# An antibody Fv against a bacterial peptidase M15A domain

The binder covered a surface made mostly of loops, with a little helix and strand, on a bacterial peptidase M15A C-terminal domain-containing protein. The heavy chain lay over the target's N-terminal portion, and the light chain met segments further along the sequence. All structures and binding outcomes here were computed by a model, not measured.

Target sequence: MYKYFKESELKNLDPKLCKMLDKARGFASVPFKITSGYRTPEKNKDVGGVKDSSHTQGLAVDLLVRDSTSGGKILLGLAKAGFKRFGFYKDGHIHVDIDKEKPSPCYWIK

Starting Fv: VH: EVQLVESGGGLVQPGGSLRLSCAASGFDFSWADMHWVRQAPGKGLEWVASIIVNDGFTYYADSVKGRFTISADTSKNTAYLQMNSLRAEDTAVYYCARESEDQDIRLDYWGQGTLVTVSS VL: DIQMTQSPSSLSASVGDRVTITCRASQSVYIYLAWYQQKPGKAPKLLIYSATTLQSGVPSRFSGSRSGTDFTLTISSLQPEDFATYYCQQVFSYPYTFGQGTKVEIK

Predicted starting complex, target first:
């Protein structure tokens, strides 16, 4: 189904999100490691996520950023693929989502 | 059941070459991240190289860059470590290991190791 | 490269003792740290991943903790089969560096 992602990595994710991720990976030309995708409400609570988290709706992923150069390529690839909502986290990941119920375009730093 | 079997170790003179193989079974090798880790006699573990099989991206420890090449053949479910310009300090047991398939990164399965001895 | 400094290099303890091994990263690796056990002549065996998560099949006397860049492996009640060398490994960024190891000897 997708060129760069095994189907199990994308389980319970919105198909539009999955297509955009596959395109973003192609544009970025560096590995994407999904560190979090779909979360059950229980799992989301366990990791400190907000109640209406885009992860609980299958609309978001977190991608591992290992260094500044690969992070830049990931960000550029994600933007080229049409992502408009970016979270930058001190734990070494970039969050993206396609949640239509939240402000767009935007980014945040946590 | 996941299994990893290394082969190709042996005795080699300094400056020589050797190719190690890691035959994999029990998982989808084409989507795997595969690693080589070595251990010199009486010493600790040293990460050597990795390959993201689906993408072909490779990574190397500084100690082996330019001399070692990691590769994979999905038709044979086998990863390789081509070792050129071998030095005495490359003497070690070489393990292949698989990175976990889920988001929690770890080396969850290891082979038995194959011994490489570099001596004049 | 991220350096992993493990201490102590070796220790001797009695069956039933609480054993603590520490590993310090030279920069943040967040939760991307694993612990391995290795017995002589054998491949390493995964014990702990994501700093605190116990691998399936590993006895509950093993636990991991994290405080910033400091990581701890604890064996709550040492058993004879726990004689081994223990390694931490950061898996945040390449190269995936190991600590130098801690040899645990049973008195």
């Amino acid at each position: 189904m997708y060129k760069y992602f095994k189907e199990s990595e994308l389980k319970n994710l919105d198909p539009k999100l999955c297509k955009m991720l596959d395109k973003a990976r192609g544009f970025a030309s560096v590995p994407f490691k999904i560190t979090s995708g779909y979360r059950t409400p229980e799992k989301n609570k366990d990791v400190g996520g907000v109640k209406d988290s885009s992860h609980t709706q299958g609309l978001a992923v977190d991608l591992l950023v290992r260094d500044s150069t690969s992070g830049g390529k990931i960000l550029l690839g994600l933007a080229k693929a049409g992502f408009k909502r970016f979270g930058f986290y001190k734990d070494g990941h970039i969050h993206v989502d396609i949640d239509k119920e939240k402000p767009s375009p935007c980014y945040w730093i946590k | 059941e996941v299994q990893l079997v290394e082969s190709g170790g042996g005795l080699v003179q300094p400056g020589g070459s050797l190719r190690l193989s890691c035959a994999a079974s029990g998982f989808d090798f084409s989507w795997a991240d595969m690693h080589w880790v070595r251990q010199a006699p009486g010493k600790g573990l040293e990460w050597v190289a990795s390959i993201i099989v689906n993408d072909g991206f490779t990574y190397y420890a500084d100690s082996v860059k330019g001399r070692f090449t990691i590769s994979a053949d999905t038709s044979k479910n086998t990863a390789y470590l081509q070792m050129n310009s071998l030095r005495a300090e490359d003497t070690a047991v070489y393990y292949c290991a698989r990175e976990s398939e889920d988001q929690d990164i770890r080396l969850d399965y290891w082979g038995q190791g194959t011994l490489v001895t570099v001596s004049s | 490269d991220i350096q992993m400094t493990q201490s102590p290099s070796s220790l001797s303890a009695s069956v039933g003792d609480r054993v603590t091994i520490t590993c310090r990263a030279s920069q943040s690796v967040y939760i991307y740290l694993a612990w391995y056990q290795q017995k002589p002549g054998k491949a390493p065996k995964l014990l702990i991943y994501s700093a605190t998560t116990l691998q399936s099949g590993v006895p509950s006397r093993f636990s991991g903790s994290r405080s910033g860049t400091d990581f701890t492996l604890t064996i709550s009640s040492l058993q004879p089969e726990d004689f081994a060398t223990y390694y931490c490994q950061q898996v945040f960024s390449y190269p995936y560096t190991f600590g130098q190891g801690t040899k645990v000897e049973i008195k």

Numbering runs sequentially along each chain shown, without an antibody numbering scheme. At the start, the heavy chain met target Y4 to K6, R25, S29 to P31, K33 and T35, while the light chain met target L64, R66 and K90 to G92. Each step applied one or more replacements to the best design so far and was compared with it.

## Heavy-chain D104S

For heavy-chain D104S, predicted binding to the target was higher. The aspartate, in CDR-H3, had made no lasting contact, whereas the serine hydrogen-bonded through its backbone to target K33. Heavy-chain E99 lost its salt bridge to that lysine. Since the new bond came from the main chain, the small, neutral residue may have helped by letting the loop settle against the target. The replacement was kept.

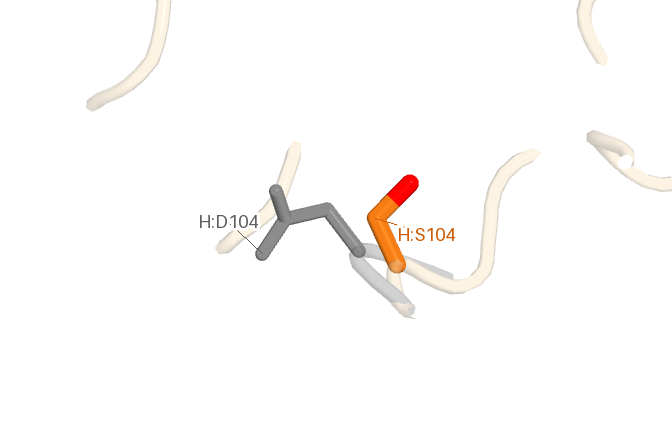
Heavy-chain D104S, with the old side chain in gray and the new in orange; target residues, blue in these close-ups, are too distant to appear here. Here and below, any dashes link polar atoms that lie close in one sampled model; the text follows the consensus of the predictions, so the two can differ.

## Heavy-chain Q103D

For heavy-chain Q103D, the model expected binding to fall. The glutamine in CDR-H3 had rested against target T35 and S36, but the shorter aspartate reached only T35. It probably covered too little of this loop, and its charge gained no partner. The glutamine stayed.

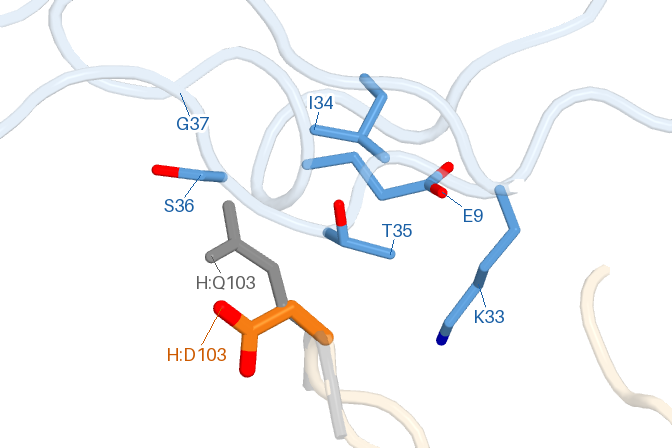
Heavy-chain Q103D beside target E9 and K33 to G37.

## Heavy-chain Q103Y

Heavy-chain Q103Y was predicted to benefit binding relative to the best design so far. Where glutamine had touched target T35 and S36, tyrosine spread across E9, I34, T35, S36 and G37 and hydrogen-bonded to the backbone of E9. A broad ring can lie flat over small residues while its hydroxyl reaches a polar group beyond them. Together with the aspartate result, this suggested a site that rewarded coverage. The tyrosine was carried forward.

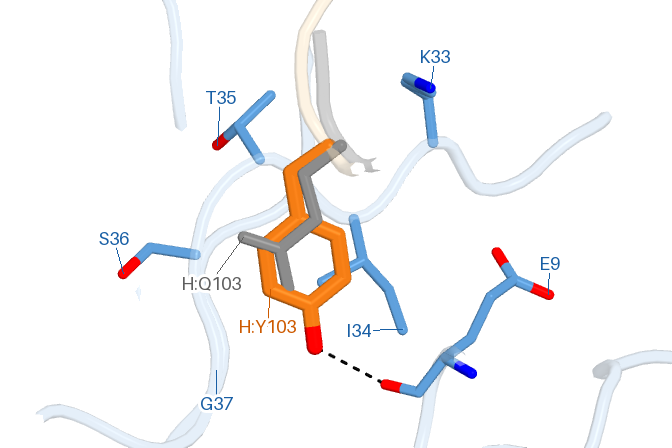
Heavy-chain Q103Y beside target E9 and K33 to G37.

## Heavy-chain G56A

The binder bearing heavy-chain G56A was predicted to engage the target about as tightly as the best design so far. Neither residue at this CDR-H2 position made a persistent contact, so the added methyl group apparently had nothing to gain or disturb. Glycine was retained.

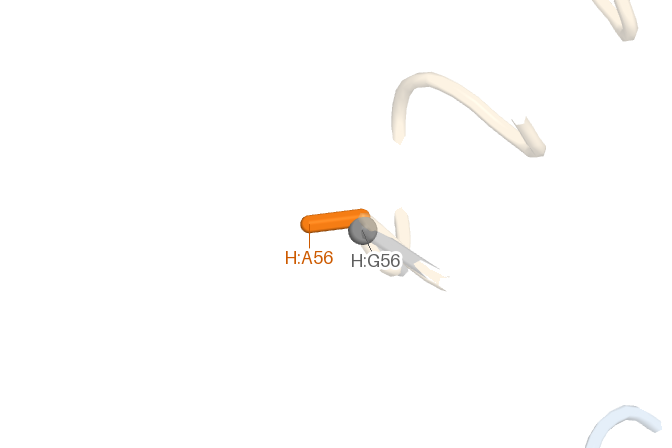
Heavy-chain G56A, with no target residue near enough to be drawn.

## Light-chain Y94F

For light-chain Y94F, computed binding held roughly steady. The CDR-L3 tyrosine had leaned against target R66, and phenylalanine only grazed it. The hydroxyl and the closer contact seemed to contribute little, perhaps because light-chain F92 and Y96 also held that arginine. The replacement was not adopted.

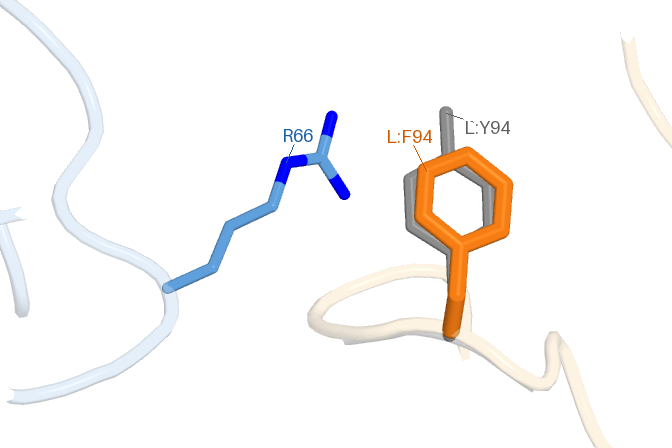
Light-chain Y94F beside target R66.

## Heavy-chain E101V

For heavy-chain E101V, the model expected binding to weaken. The CDR-H3 glutamate had formed a salt bridge with target K6. Valine, short and uncharged, made no sustained contact at all. Losing the charge pair was the likely cost, and the glutamate stayed.

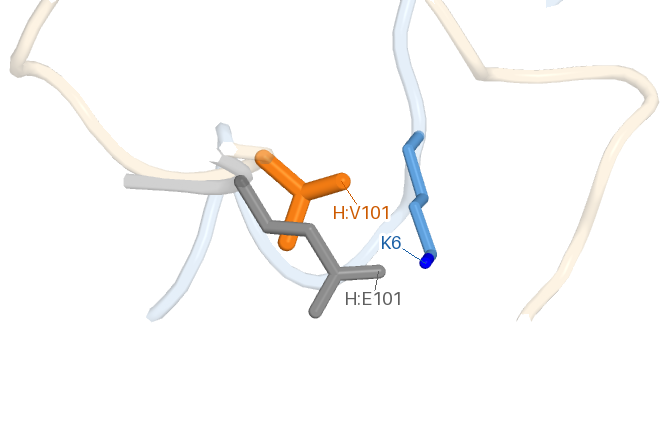
Heavy-chain E101V beside target K6.

## Heavy-chain D55Q

Heavy-chain D55Q was likely neutral for binding in the model. The CDR-H2 aspartate had formed a salt bridge with target R25, on a helix, while glutamine lay against target Y4 instead. Hydrogen bonds from heavy-chain N54 to the target K3 backbone and from light-chain Y30 to the target K90 backbone also disappeared. Either these polar links were worth little, or the new contact made up for them. Aspartate was retained.

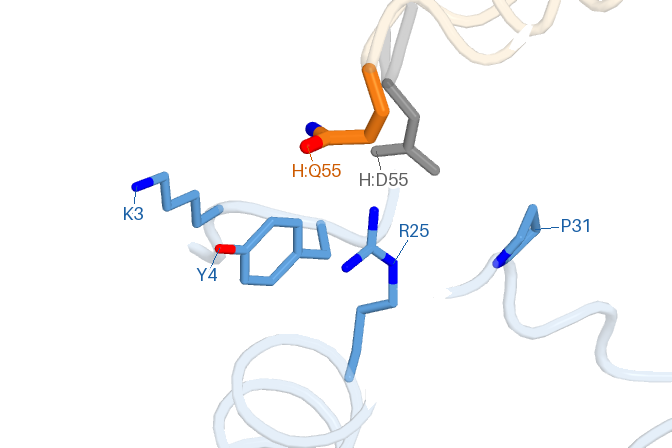
Heavy-chain D55Q among target K3, Y4, R25 and P31.

## Heavy-chain W31Q

The binder bearing heavy-chain W31Q was predicted to engage the target less tightly than the best design so far. The CDR-H1 tryptophan had covered target Y4, F5 and K6. Glutamine kept only K6 and added a hydrogen bond to the backbone of target E7.

The surroundings shifted too. Heavy-chain D33 replaced E101 as the salt-bridge partner of target K6, the heavy-chain E101 backbone bonded to target S8, and light-chain Y32 touched target T35. Heavy-chain N54 and light-chain Y30 lost their bonds to the target backbone. The new contacts apparently could not replace a large ring lying against aromatic residues, and tryptophan stayed.

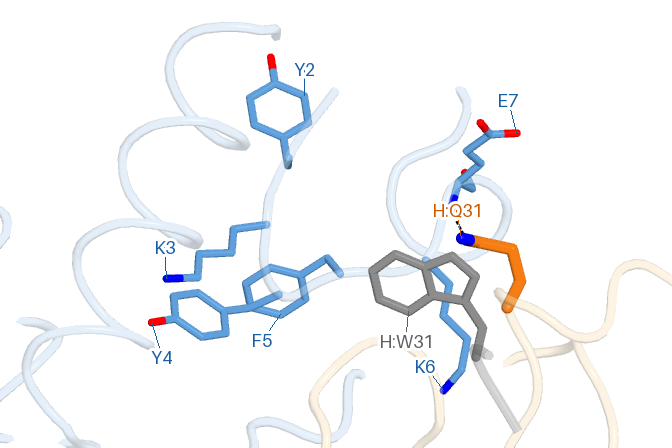
Heavy-chain W31Q along target Y2 to E7.

## Heavy-chain D55R + E99D

For heavy-chain D55R + E99D, predicted binding was lower. Arginine gave up the salt bridge to target R25 and lay against target K3 and Y4, bringing its positive charge close to that of K3. In CDR-H3, heavy-chain E99 had only brushed target K33, and the shorter aspartate lost touch. Because glutamine at position 55 had been tolerated, repulsion was a more plausible cause than the missing bridge alone, although the replacements were not tested separately. Neither was kept.

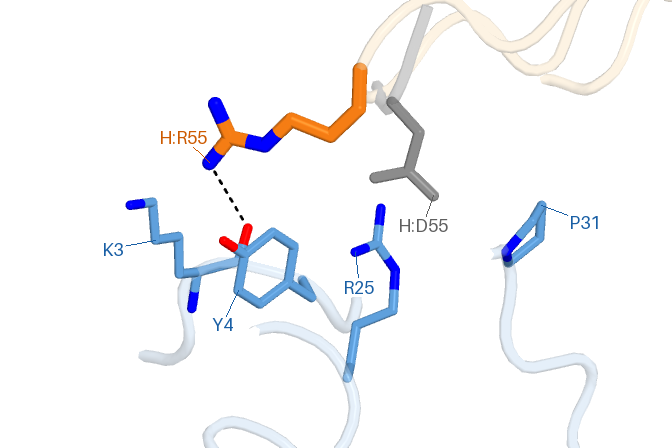
Heavy-chain D55R among target K3, Y4, R25 and P31.

## Light-chain F92Y

For light-chain F92Y, the model expected binding to hold. Both rings at this CDR-L3 position lay against target L64, V65 and R66, and both residues bonded to R66 through their own backbone. Tyrosine added a hydrogen bond to the backbone of target V65. That brought no clear gain, possibly because it merely replaced a bond to water. Phenylalanine remained at this step.

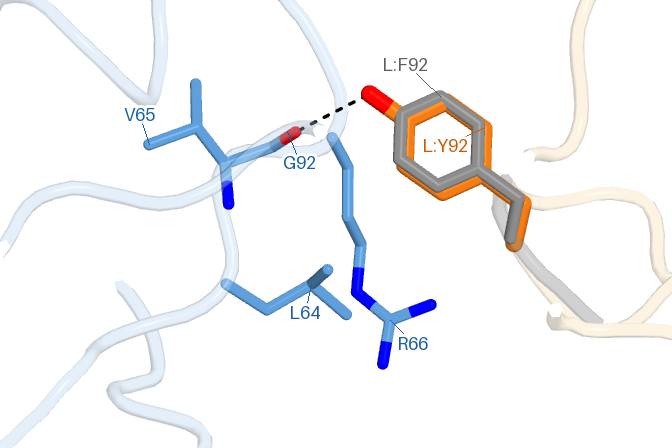
Light-chain F92Y beside target L64, V65, R66 and G92.

## Light-chain Y30L

Light-chain Y30L was predicted to be strongly detrimental to binding. The CDR-L1 tyrosine had stretched over target K90, D91 and G92 and hydrogen-bonded to the K90 backbone. Leucine touched only D91, and light-chain Y94 also lost its contact with target R66. The K90 bond had vanished without penalty under heavy-chain D55Q, so the ring's reach and flat shape probably mattered more. Tyrosine stayed.

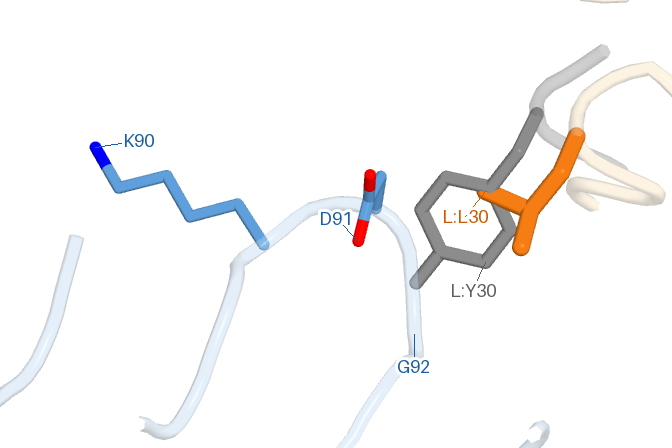
Light-chain Y30L beside target K90, D91 and G92.

## Light-chain Y32N

The binder bearing light-chain Y32N was predicted to engage the target far less tightly than the best design so far. This CDR-L1 tyrosine had sat against target L64, on a strand, and the small, polar asparagine made no lasting contact. Heavy-chain S104 also lost its backbone bond to target K33. The ring may therefore have both covered the leucine and supported CDR-H3. The replacement was discarded.

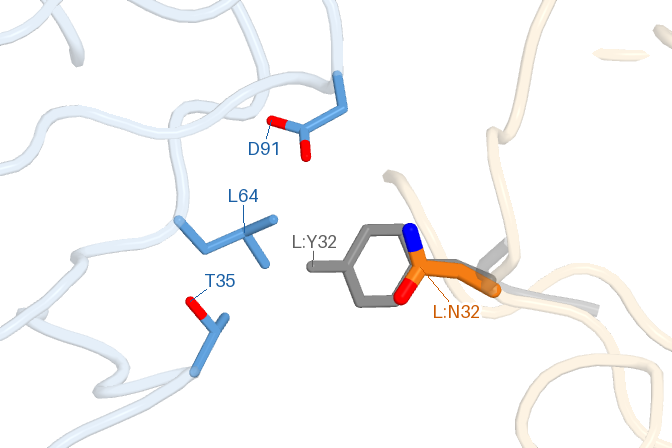
Light-chain Y32N near target T35, L64 and D91.

## Heavy-chain D33N + light-chain F92K

For heavy-chain D33N + light-chain F92K, computed binding was higher. Heavy-chain position 33, in CDR-H1, had no regular contact before or after. The lysine covered less than phenylalanine had, but kept the contact with target L64 and the backbone bond to R66, and added a hydrogen bond to the V65 backbone.

Nearby, the light-chain V91 backbone bonded to target R66, and light-chain S93 bonded to that arginine's backbone. Light-chain Y30 exchanged its K90 bond and G92 contact for a hydrogen bond to target D91. Tyrosine at light-chain 92 had also bonded to V65, without benefit, so a wider settling of CDR-L3 or the altered charge was a likelier explanation. Neither replacement could be credited alone, and both were carried forward.

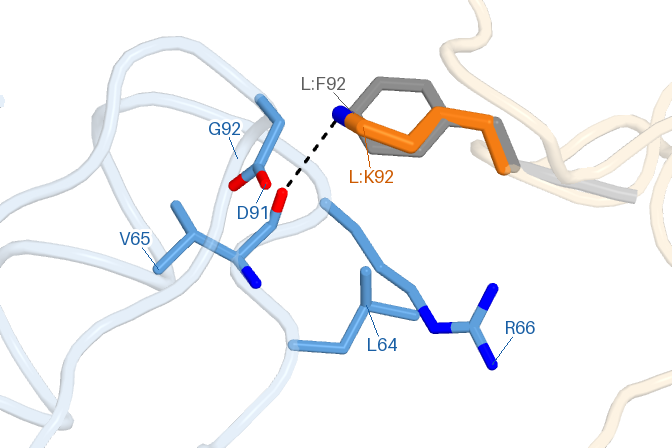
Light-chain F92K near target L64, V65, R66, D91 and G92.

## Heavy-chain D55N + light-chain Y30F

For heavy-chain D55N + light-chain Y30F, the model expected binding to drop. Asparagine only skimmed target R25, without the salt bridge, and heavy-chain N54 lost its bond to the target K3 backbone. Phenylalanine still lay against target D91 and also touched H93, but lacked the hydroxyl to bond to D91. Polar links thus went on both chains, and the cost could not be assigned to either replacement. Both were dropped.

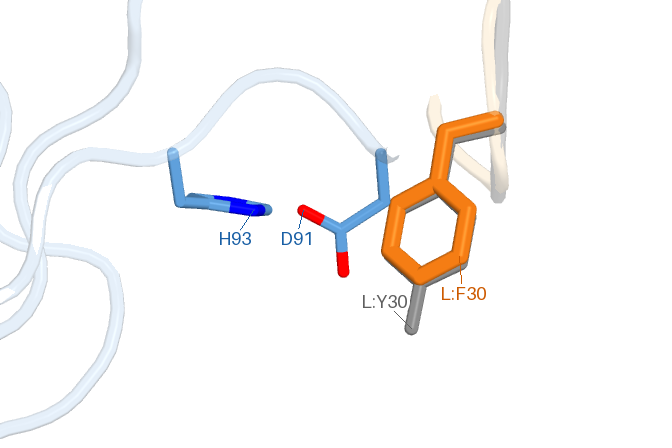
Light-chain Y30F beside target D91 and H93.

## Light-chain Y32S

Light-chain Y32S was likely very harmful to binding, according to the model. Like asparagine, serine lost the contact with target L64, and the bond from heavy-chain S104 to target K33 again disappeared. So did the bonds from light-chain Y30 to target D91 and from light-chain V91 to target R66. This strengthened the inference that the tyrosine's bulk steadied neighbouring loops, and it was retained.

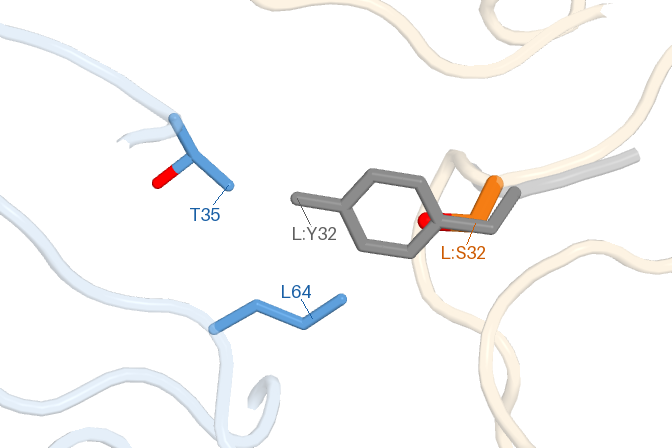
Light-chain Y32S near target T35 and L64.

## Light-chain V91A

The binder bearing light-chain V91A was predicted to engage the target about as tightly as the best design so far. This CDR-L3 position bonded to target R66 through its backbone, which alanine did equally. Light-chain Y30 lost its hydrogen bond to target D91, suggesting that this bond was dispensable by itself. Valine stayed.

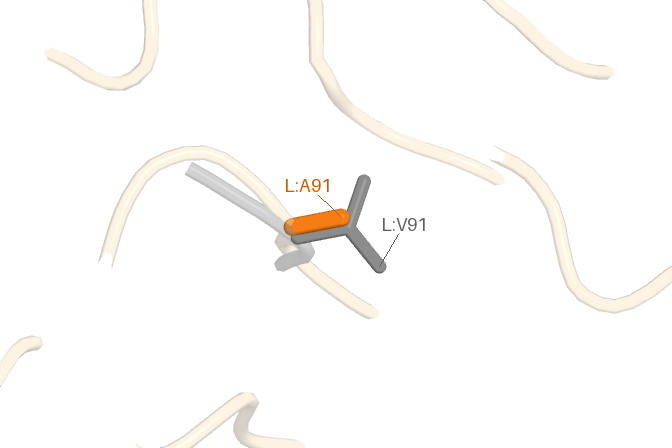
Light-chain V91A, with no target residue close enough to be drawn.

## Heavy-chain W31Y + Y103D

For heavy-chain W31Y + Y103D, predicted binding was much lower. Tyrosine at position 31 touched target K6 but no longer Y4 or F5. Aspartate at position 103 kept only target T35, losing the E9 backbone bond and the broad cover of the loop. Heavy-chain N54 also lost its bond to target K3. The shrinking of both aromatic footprints fitted earlier steps, but their shares could not be separated. Neither replacement was kept.

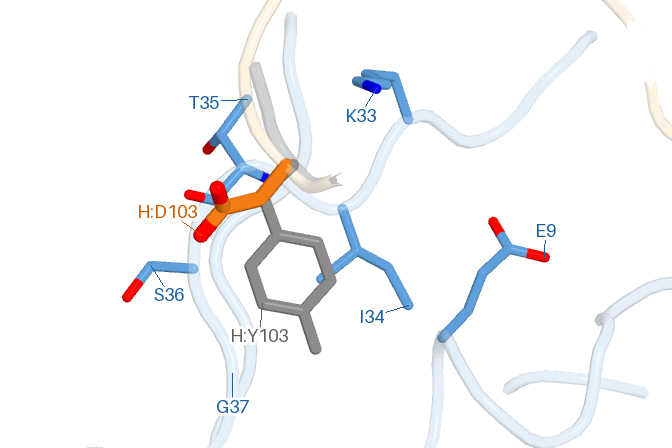
Heavy-chain Y103D beside target E9 and K33 to G37.

## The resulting design

The best design overall carried heavy-chain D33N + Q103Y + D104S and light-chain F92K. It was predicted to bind far better than the starting Fv, and the model was confident in its interface.

Final Fv: VH: EVQLVESGGGLVQPGGSLRLSCAASGFDFSWANMHWVRQAPGKGLEWVASIIVNDGFTYYADSVKGRFTISADTSKNTAYLQMNSLRAEDTAVYYCARESEDYSIRLDYWGQGTLVTVSS VL: DIQMTQSPSSLSASVGDRVTITCRASQSVYIYLAWYQQKPGKAPKLLIYSATTLQSGVPSRFSGSRSGTDFTLTISSLQPEDFATYYCQQVKSYPYTFGQGTKVEIK

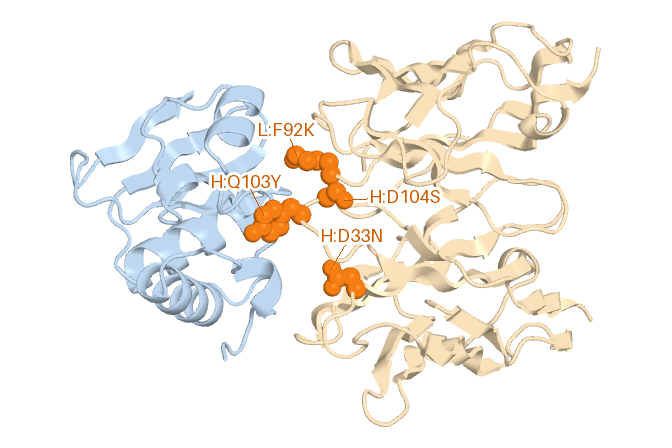
The whole final complex, with the target in pale blue, the binder in pale orange and the side chains that differ from the start as orange spheres.

## What this target wants from a binder

The predictions favored large aromatic side chains at key positions: heavy-chain W31 over target Y4 to K6, heavy-chain Y103 over target E9 and I34 to G37, light-chain Y30 at target D91, and light-chain Y32 on target L64. Heavy-chain I52 and F57 covered the region around target P31 but were never varied.

Around these, the model favored an acid at heavy-chain 101 for target K6 and a small, neutral serine at heavy-chain 104, whose backbone met target K33. CDR-L3 held target R66 partly through backbone bonds and tolerated conservative replacements at positions 91, 92 and 94. Lysine at light-chain 92 was favored in combination with heavy-chain D33N. Heavy-chain 55 accepted aspartate or glutamine.

The predictions argued against shrinking the key aromatics, especially light-chain Y30 and Y32, against removing the charge of heavy-chain E101 and, less certainly, against placing a positive charge near target K3. An extra hydrogen bond was no guarantee of better predicted binding, particularly when it came at the expense of aromatic coverage.